User: How can an antibody grip a site that combines a helix carrying positive charge and an aromatic ring with strands of mixed polar and hydrophobic character? The target is a BACON domain-containing protein from Sphingobacteriaceae.

Target sequence: MKKVTRWMALSLAVALIVSVSSCKKDKDSPNGTHKIVYKAEISGGGQISTAIFTNAQGDQTTQTDVNTTTWTSAELTIPESVQVIGFGCSGSGATASSTLKIQIYVDGNLVKENTGTGTILTASTTYSF

Starting antibody Fv: VH: EVQLVESGGGLVQPGGSLRLSCAASGFTFSSYAMSWVRQAPGKGLEWVSVIDTDGSTYYADSVKGRFTISRHNSKNTLYLQMNSLRAEDTAVYYCARDKYGFDVWGQGTTVTVSS VL: DIVMTQSPSFLSASVGDRVTITCRASQGVAIWVAWYQQKPGKAPKLLIYAAIFLQSGVPSRFSGSGSGTEFTLTISSLQPEDFATYYCQQGYDDDKPTFGQGTKLEIK

Computed backbone of the complex, before any changes:
Amino acid sequence: MKKVTRWMALSLAVALIVSVSSCKKDKDSPNGTHKIVYKAEISGGGQISTAIFTNAQGDQTTQTDVNTTTWTSAELTIPESVQVIGFGCSGSGATASSTLKIQIYVDGNLVKENTGTGTILTASTTYSF
Amino acid sequence: EVQLVESGGGLVQPGGSLRLSCAASGFTFSSYAMSWVRQAPGKGLEWVSVIDTDGSTYYADSVKGRFTISRHNSKNTLYLQMNSLRAEDTAVYYCARDKYGFDVWGQGTTVTVSS
Amino acid sequence: DIVMTQSPSFLSASVGDRVTITCRASQGVAIWVAWYQQKPGKAPKLLIYAAIFLQSGVPSRFSGSGSGTEFTLTISSLQPEDFATYYCQQGYDDDKPTFGQGTKLEIK
């Protein structure tokens, strides 16, 4: 397991506070929302350690200590006023051939995908509405 | 309003000492790591030192053994004690708050080391 | 120390151009890269954090990409106020969070 850096640790603290507030404030909008799911998968062995993604307020949520080969976010309801969403993921691969694939789904459709390869696995992507 | 204000810069002779201060306001100072960054005239940014929330300190090799970073959390103040100053320490010195990167900077204070 | 090398060191471009600045790390730094803008006589301003996320108050023409060792800052349609020097920084080694050497962007 990689050490949590200050940038990662500080992100987690901010993300936890925002996530709690977001869950209590999830509002249905009859017009102008999107359903977002973020997904990550390692092939060839390894573990996902960290995921960071745009939450329903347009801020960022960080999850650490994921420690699995796959990870999927909760479905987020994001208002159309959020113009750009992002997803980043890091982990470790068992071999130099290990891969990390990340995906952004918008309203059930895959709109972005990216990969990283190696014993240090990273990938990131953004989507603009 | 989140704000950082540096002070204590000035003209000093080689071998001299100077103490910089950075007054913080508008946020919970004790919850953030704090850094000093310097910029020599016409040059790029150089990270100098950081103090973490637990009091751990780290330094660039160019200043290690000569500079000491410290903080006083109840006064919302960051310090940089600079000893054995050299001409190459001449720079604008910024303090910065660490949040996903350095998200808040002061205006800088100028240190000139010259005979 | 992790060395961050920016390319190009100097760039001249016209209003409306798409501008790309790259930053290469001497080892993998995951997604822990920030980008800064600095105008003459001013403190730096954070633009991008965690390689891809736009800091609050930064115009949407700025975007970041990359992970591992290669990172890119893009300005999609250059404006006159974007004349500045740009720096990348890694925070993967948070005991020595080093900066790139800078890229000076001039408007033709």

Model: It has to cover nonpolar surface while giving partners to the charged and polar groups it takes out of water. All structures and outcomes here are computed from modelled interfaces, not measured. Residues are numbered sequentially along each chain, not by an antibody convention.

User: What happens with glutamine in place of light-chain Phe53 and tyrosine in place of light-chain Asp95?

Model: The pair is predicted to weaken binding, so the starting design remains the baseline. Light-chain Phe53 rests against target Ile52, Phe53, Gln60 and Gly86, while Asp95 forms a salt bridge with target Arg6. The variant has no reliable placement on the target, so its contacts are unknown. Losing either the ring or the charge could be responsible.

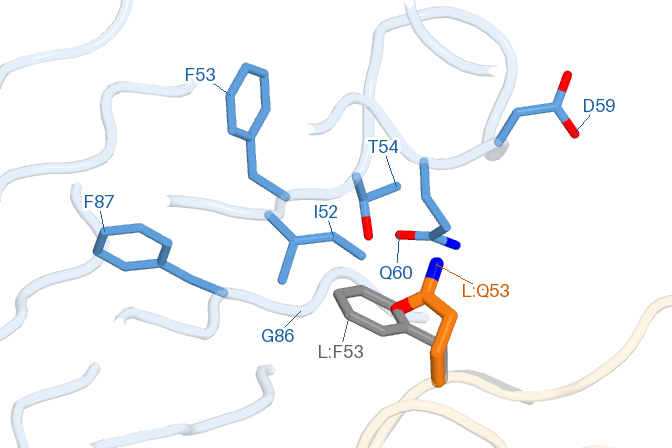
Glutamine in place of light-chain Phe53, overlaid on the earlier pose near target Ile52, Phe53 and Gln60, with the old side chain gray, the new one orange and target residues blue. The close-ups each come from a single predicted structure, whose polar contacts are dashed; the description keeps to bonds found in a majority of the models.

User: And arginine in place of heavy-chain Tyr100?

Model: This mutation is predicted to strengthen binding and joins the baseline. The tyrosine, in CDR-H3, only grazes target Trp7, Leu10, Ser11 and Val14. Arginine makes a salt bridge with target Asp59, and light-chain Trp32 gains contact with target Thr50. Trading an underused ring for a complementary charge probably explains the gain.

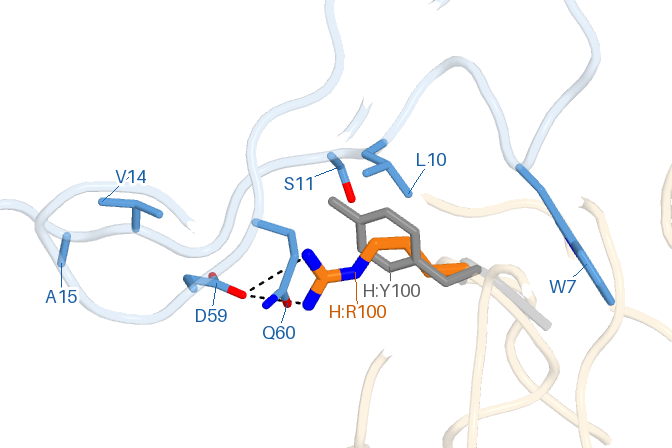
Arginine in place of heavy-chain Tyr100, with target Trp7, Leu10 and Asp59.

User: What about leucine in place of light-chain Ala30, with phenylalanine in place of light-chain Ile31?

Model: The variant scores above the baseline, and both CDR-L1 mutations carry forward. Ile31 contacts target Gly88, whereas Phe31 spreads across target Ile52, Gly88, Cys89, Ser90, Ala123 and Ser124. These mostly small residues plausibly leave room for a broad ring. Position 30 stays marginal, so the phenylalanine is the likelier contributor, though it is not tested alone. Among other shifts, light-chain Tyr49 moves its hydrogen bond from target Gln60 to Asp59.

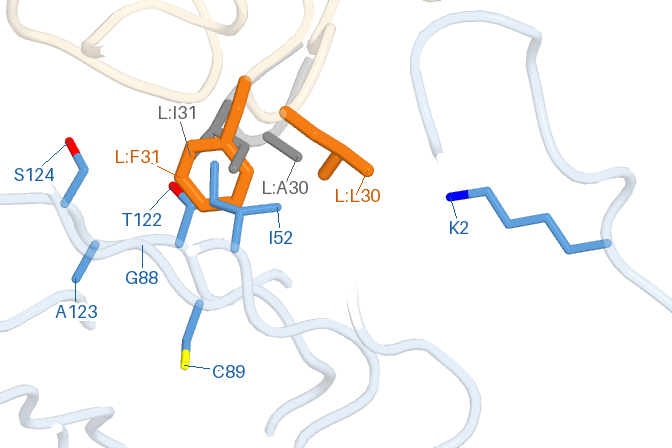
Leucine and phenylalanine in place of light-chain Ala30 and Ile31, with target Ile52, Gly88, Cys89 and Ser124.

User: How does lysine in place of heavy-chain Ala33 fare?

Model: It underperforms in silico and is dropped. The small CDR-H1 alanine just brushes target Arg6. Lysine brings a positive charge close to that arginine, suggesting repulsion.

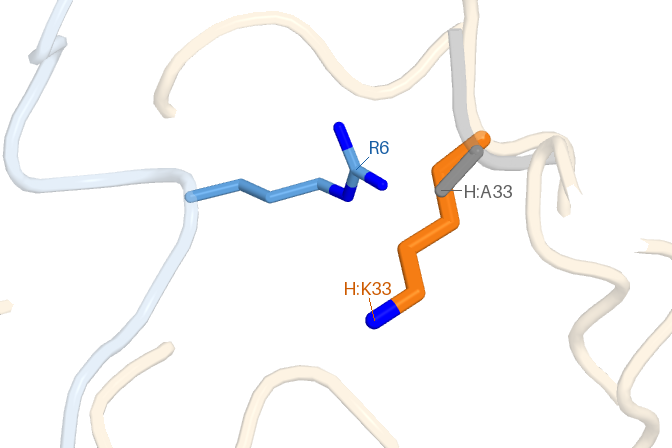
Lysine in place of heavy-chain Ala33, with target Arg6.

User: Suppose the light chain takes isoleucine in place of Leu30, leucine in place of Phe53 and phenylalanine in place of Tyr92?

Model: That trial scores far below the baseline, which stands. Leucine at 53 keeps target Ile52, Gln60 and Gly86 but no longer reaches target Phe53 or Thr54, and light-chain Phe31 loses target Ser124. Positions 30 and 92 make only glancing contact before and after. Reduced coverage of the strands is a reasonable explanation, but the three effects cannot be separated.

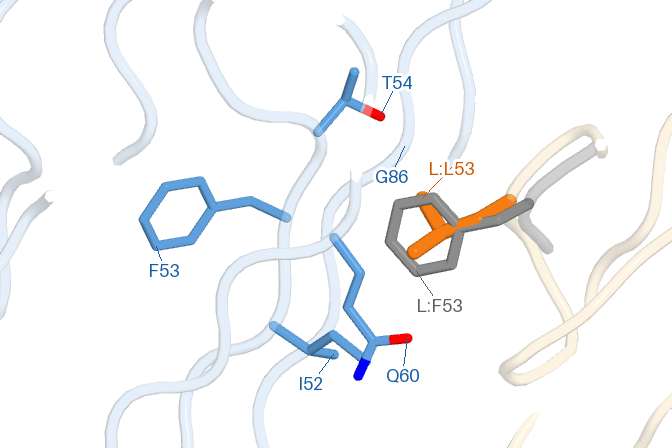
Leucine in place of light-chain Phe53, with target Ile52, Phe53, Thr54 and Gln60.

User: What about valine in place of both light-chain Leu30 and Phe31?

Model: By the model, this variant is much less likely to bind, and it is set aside. Val31 retains only target Ile52, giving up the patch around target Gly88 and Ser124. Position 30 remains peripheral, so the likely problem is that valine is too short to cover what the ring covers.

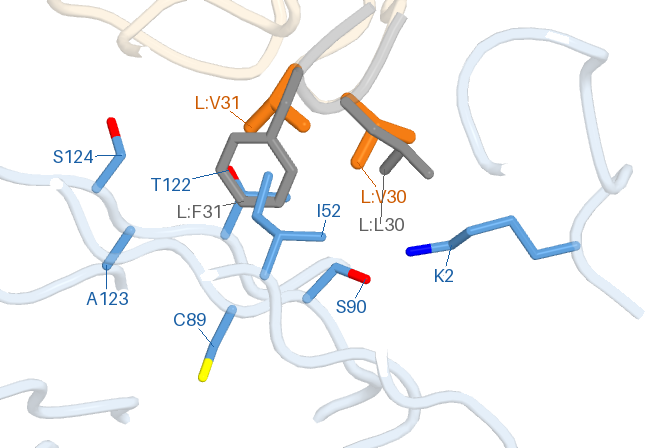
Valine in place of light-chain Leu30 and Phe31, with target Ile52, Cys89, Ser90 and Ser124.

User: And glutamate in place of heavy-chain Asp52?

Model: It is predicted to be neutral, so the baseline keeps aspartate. Either acid at this CDR-H2 position pairs with target Arg6, and the longer glutamate also reaches target Lys3. The extra salt bridge brings no evident benefit, perhaps because shedding water and fixing flexible side chains offset the attraction.

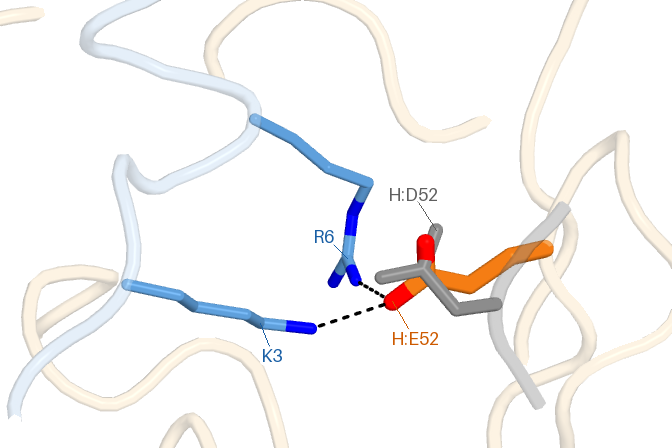
Glutamate in place of heavy-chain Asp52, with target Lys3 and Arg6.

User: What does lysine in place of light-chain Tyr49 do?

Model: It is predicted to weaken binding greatly and is not kept. This framework tyrosine hydrogen-bonds to target Asp59 and lies against target Gln60. Lysine might seem a natural partner for the aspartate, but no dependable bound structure emerges. Loss of the ring may matter, as may adding positive charge where heavy-chain Arg100 already serves that acid.

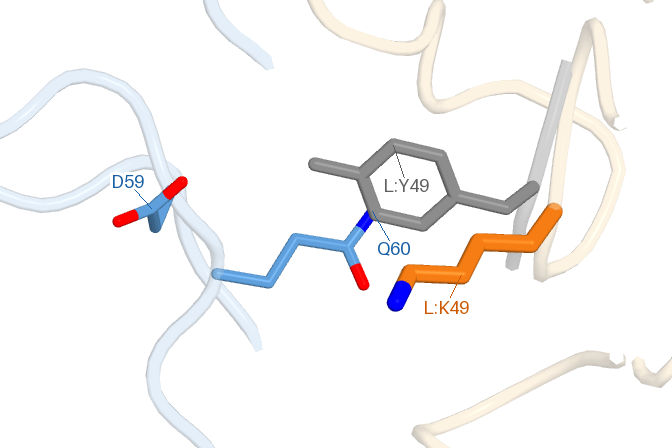
Lysine in place of light-chain Tyr49, with target Asp59 and Gln60.

User: And threonine in place of light-chain Tyr49, together with phenylalanine in place of heavy-chain Gly101?

Model: The combination scores below the baseline and is discarded. Threonine hydrogen-bonds to target Gln60 but lacks the tyrosine's packing and its bond to target Asp59. Gly101 lightly touches target Trp7, while Phe101 finds no consistent partner. Heavy-chain Arg100 also loses its salt bridge, and heavy-chain Asp98 its hydrogen bond to target Trp7. Either mutation could be unsettling CDR-H3.

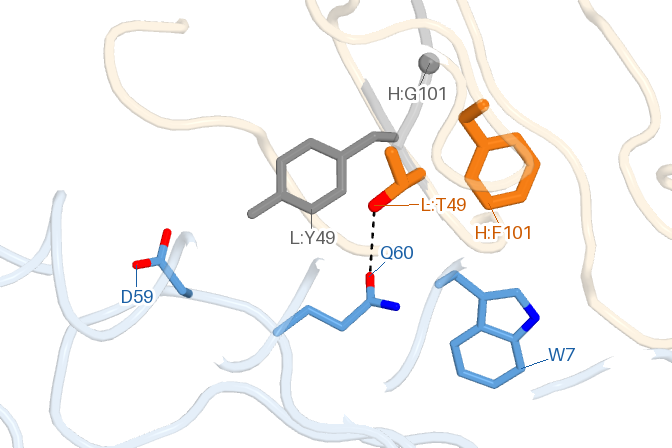
Threonine in place of light-chain Tyr49 and phenylalanine in place of heavy-chain Gly101, with target Trp7, Asp59 and Gln60.

User: How about asparagine in place of heavy-chain Asp52 and glutamate in place of heavy-chain Asp98?

Model: Together they are predicted to be beneficial, giving a new baseline. Asn52 gives up a salt bridge to target Arg6. Glu98 keeps its own and, instead of hydrogen-bonding to target Trp7, nestles against both Arg6 and Trp7. Heavy-chain Ala33 and Arg100 also gain contact with target Arg6 and Ala9, respectively. Glutamate's extra methylene may improve the fit, or removing one acid may ease a crowded cluster of negative charge.

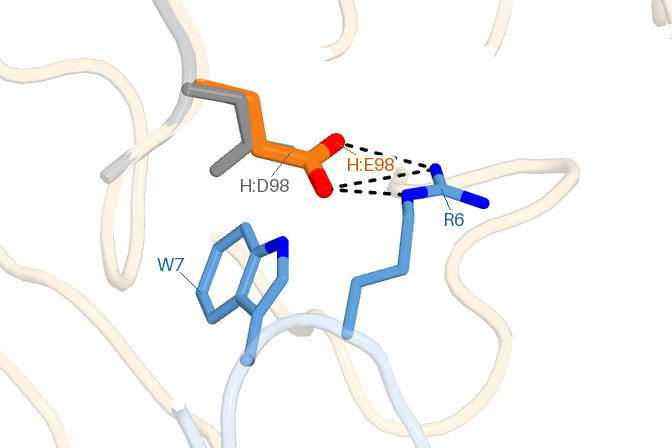
Glutamate in place of heavy-chain Asp98, with target Arg6 and Trp7.

User: What follows from aspartate in place of heavy-chain Gly101 and glutamate in place of light-chain Asp94?

Model: This pair is predicted to be strongly deleterious, leaving the baseline unchanged. Asp94, in CDR-L3, forms salt bridges with target Lys3 and Arg6, hydrogen-bonds to target Thr5 and engages the backbone of Arg6. The variant cannot be placed with confidence. A longer acid might not fit that network, or a charge at 101 might be costly beside target Trp7.

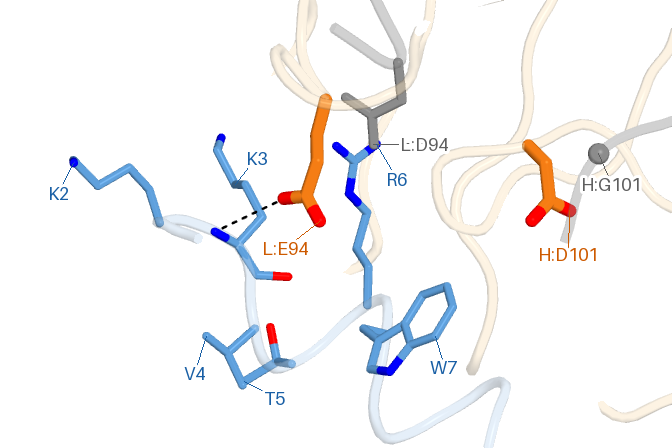
Glutamate in place of light-chain Asp94 and aspartate in place of heavy-chain Gly101, with target Lys3, Thr5, Arg6 and Trp7.

User: And alanine in place of heavy-chain Gly101, with tryptophan in place of light-chain Asp94?

Model: It underperforms by a wide margin in silico, and neither mutation is kept. Tryptophan still lies against target Thr5 and Arg6 and keeps a backbone hydrogen bond, but the aspartate's salt bridges and side-chain hydrogen bonds vanish. Light-chain Asp95 loses its bridge to target Arg6 too. Ala101 skims target Trp7 as glycine does, which points toward position 94, though a cost of replacing glycine cannot be excluded.

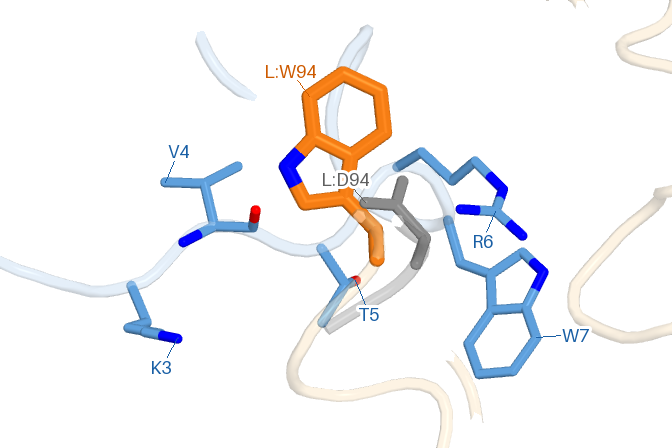
Tryptophan in place of light-chain Asp94, with target Lys3, Thr5 and Arg6.

User: What about tyrosine in place of light-chain Phe53 and phenylalanine in place of light-chain Tyr92?

Model: The model makes this variant far less likely to bind, so the baseline holds. Light-chain Phe53 sits against target Ile52, Phe53, Thr54 and Gln60, while Tyr92 hardly meets target Lys3 and Thr5. Without a trustworthy structure for the variant, contacts cannot show whether adding one hydroxyl or removing the other does the harm.

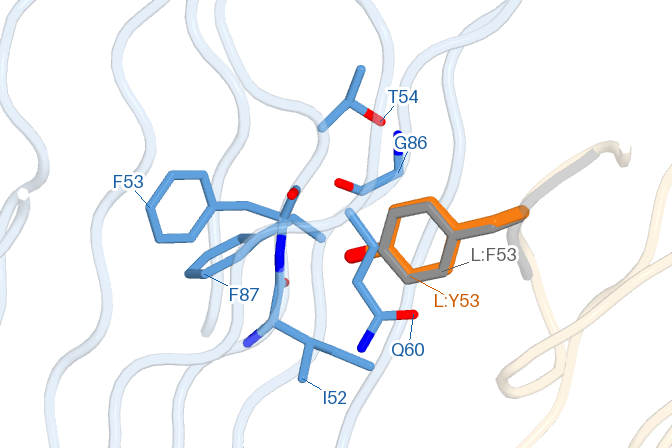
Tyrosine in place of light-chain Phe53, overlaid on the earlier pose near target Ile52, Phe53, Thr54 and Gln60.

User: And glutamate in place of heavy-chain Thr53, glutamate in place of light-chain Asp95 and serine in place of light-chain Lys96?

Model: This trial outperforms the baseline in silico, and all three carry forward. Heavy-chain Glu53 comes just within reach of target Arg6, where threonine has no stable contact. Light-chain position 95 trades its bridge to target Arg6 for a faint touch on target Lys3, position 96 stays unengaged, and light-chain Trp32 gains target Ile52. These contacts do not clearly explain the gain, though a more negative binder may suit this positive stretch of the target.

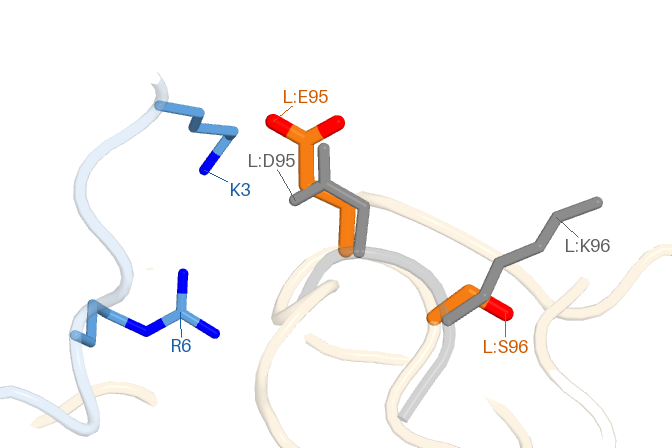
Glutamate and serine in place of light-chain Asp95 and Lys96, with target Lys3 and Arg6.

User: Which design comes out best overall?

Model: The one from that trial, which scores far above the start and has a confidently predicted interface.

Final sequence: VH: EVQLVESGGGLVQPGGSLRLSCAASGFTFSSYAMSWVRQAPGKGLEWVSVINEDGSTYYADSVKGRFTISRHNSKNTLYLQMNSLRAEDTAVYYCAREKRGFDVWGQGTTVTVSS VL: DIVMTQSPSFLSASVGDRVTITCRASQGVLFWVAWYQQKPGKAPKLLIYAAIFLQSGVPSRFSGSGSGTEFTLTISSLQPEDFATYYCQQGYDDESPTFGQGTKLEIK

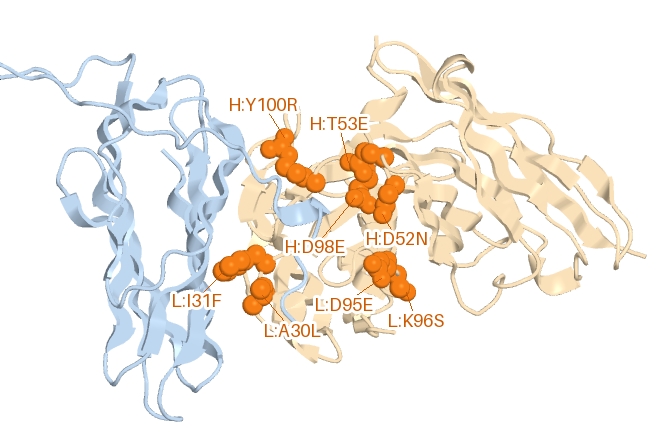
The whole final complex, with the target pale blue, the binder pale orange and side chains that differ from the start as orange spheres.

User: So what does this target want from a binder?

Model: Around target Lys3 and Arg6, the predictions favor well-placed acids: aspartate at light-chain 94, and glutamate at heavy-chain 98 alongside asparagine at heavy-chain 52. More salt bridges are not automatically better. Target Trp7 is held by light-chain Trp32, Ala34 and Gln89, none of them varied here. Target Asp59 is best served by arginine at heavy-chain 100 and tyrosine at light-chain 49. On the strands, the favored surface is hydrophobic, with phenylalanines at light-chain 31 and 53 joining the unchanged light-chain Ile52.

The predictions argue directly against lysine at heavy-chain 33 or light-chain 49. Less certainly, because those mutations come in combinations, they disfavor shrinking light-chain Phe31 or replacing light-chain Phe53, Tyr92 or Asp94, or heavy-chain Gly101.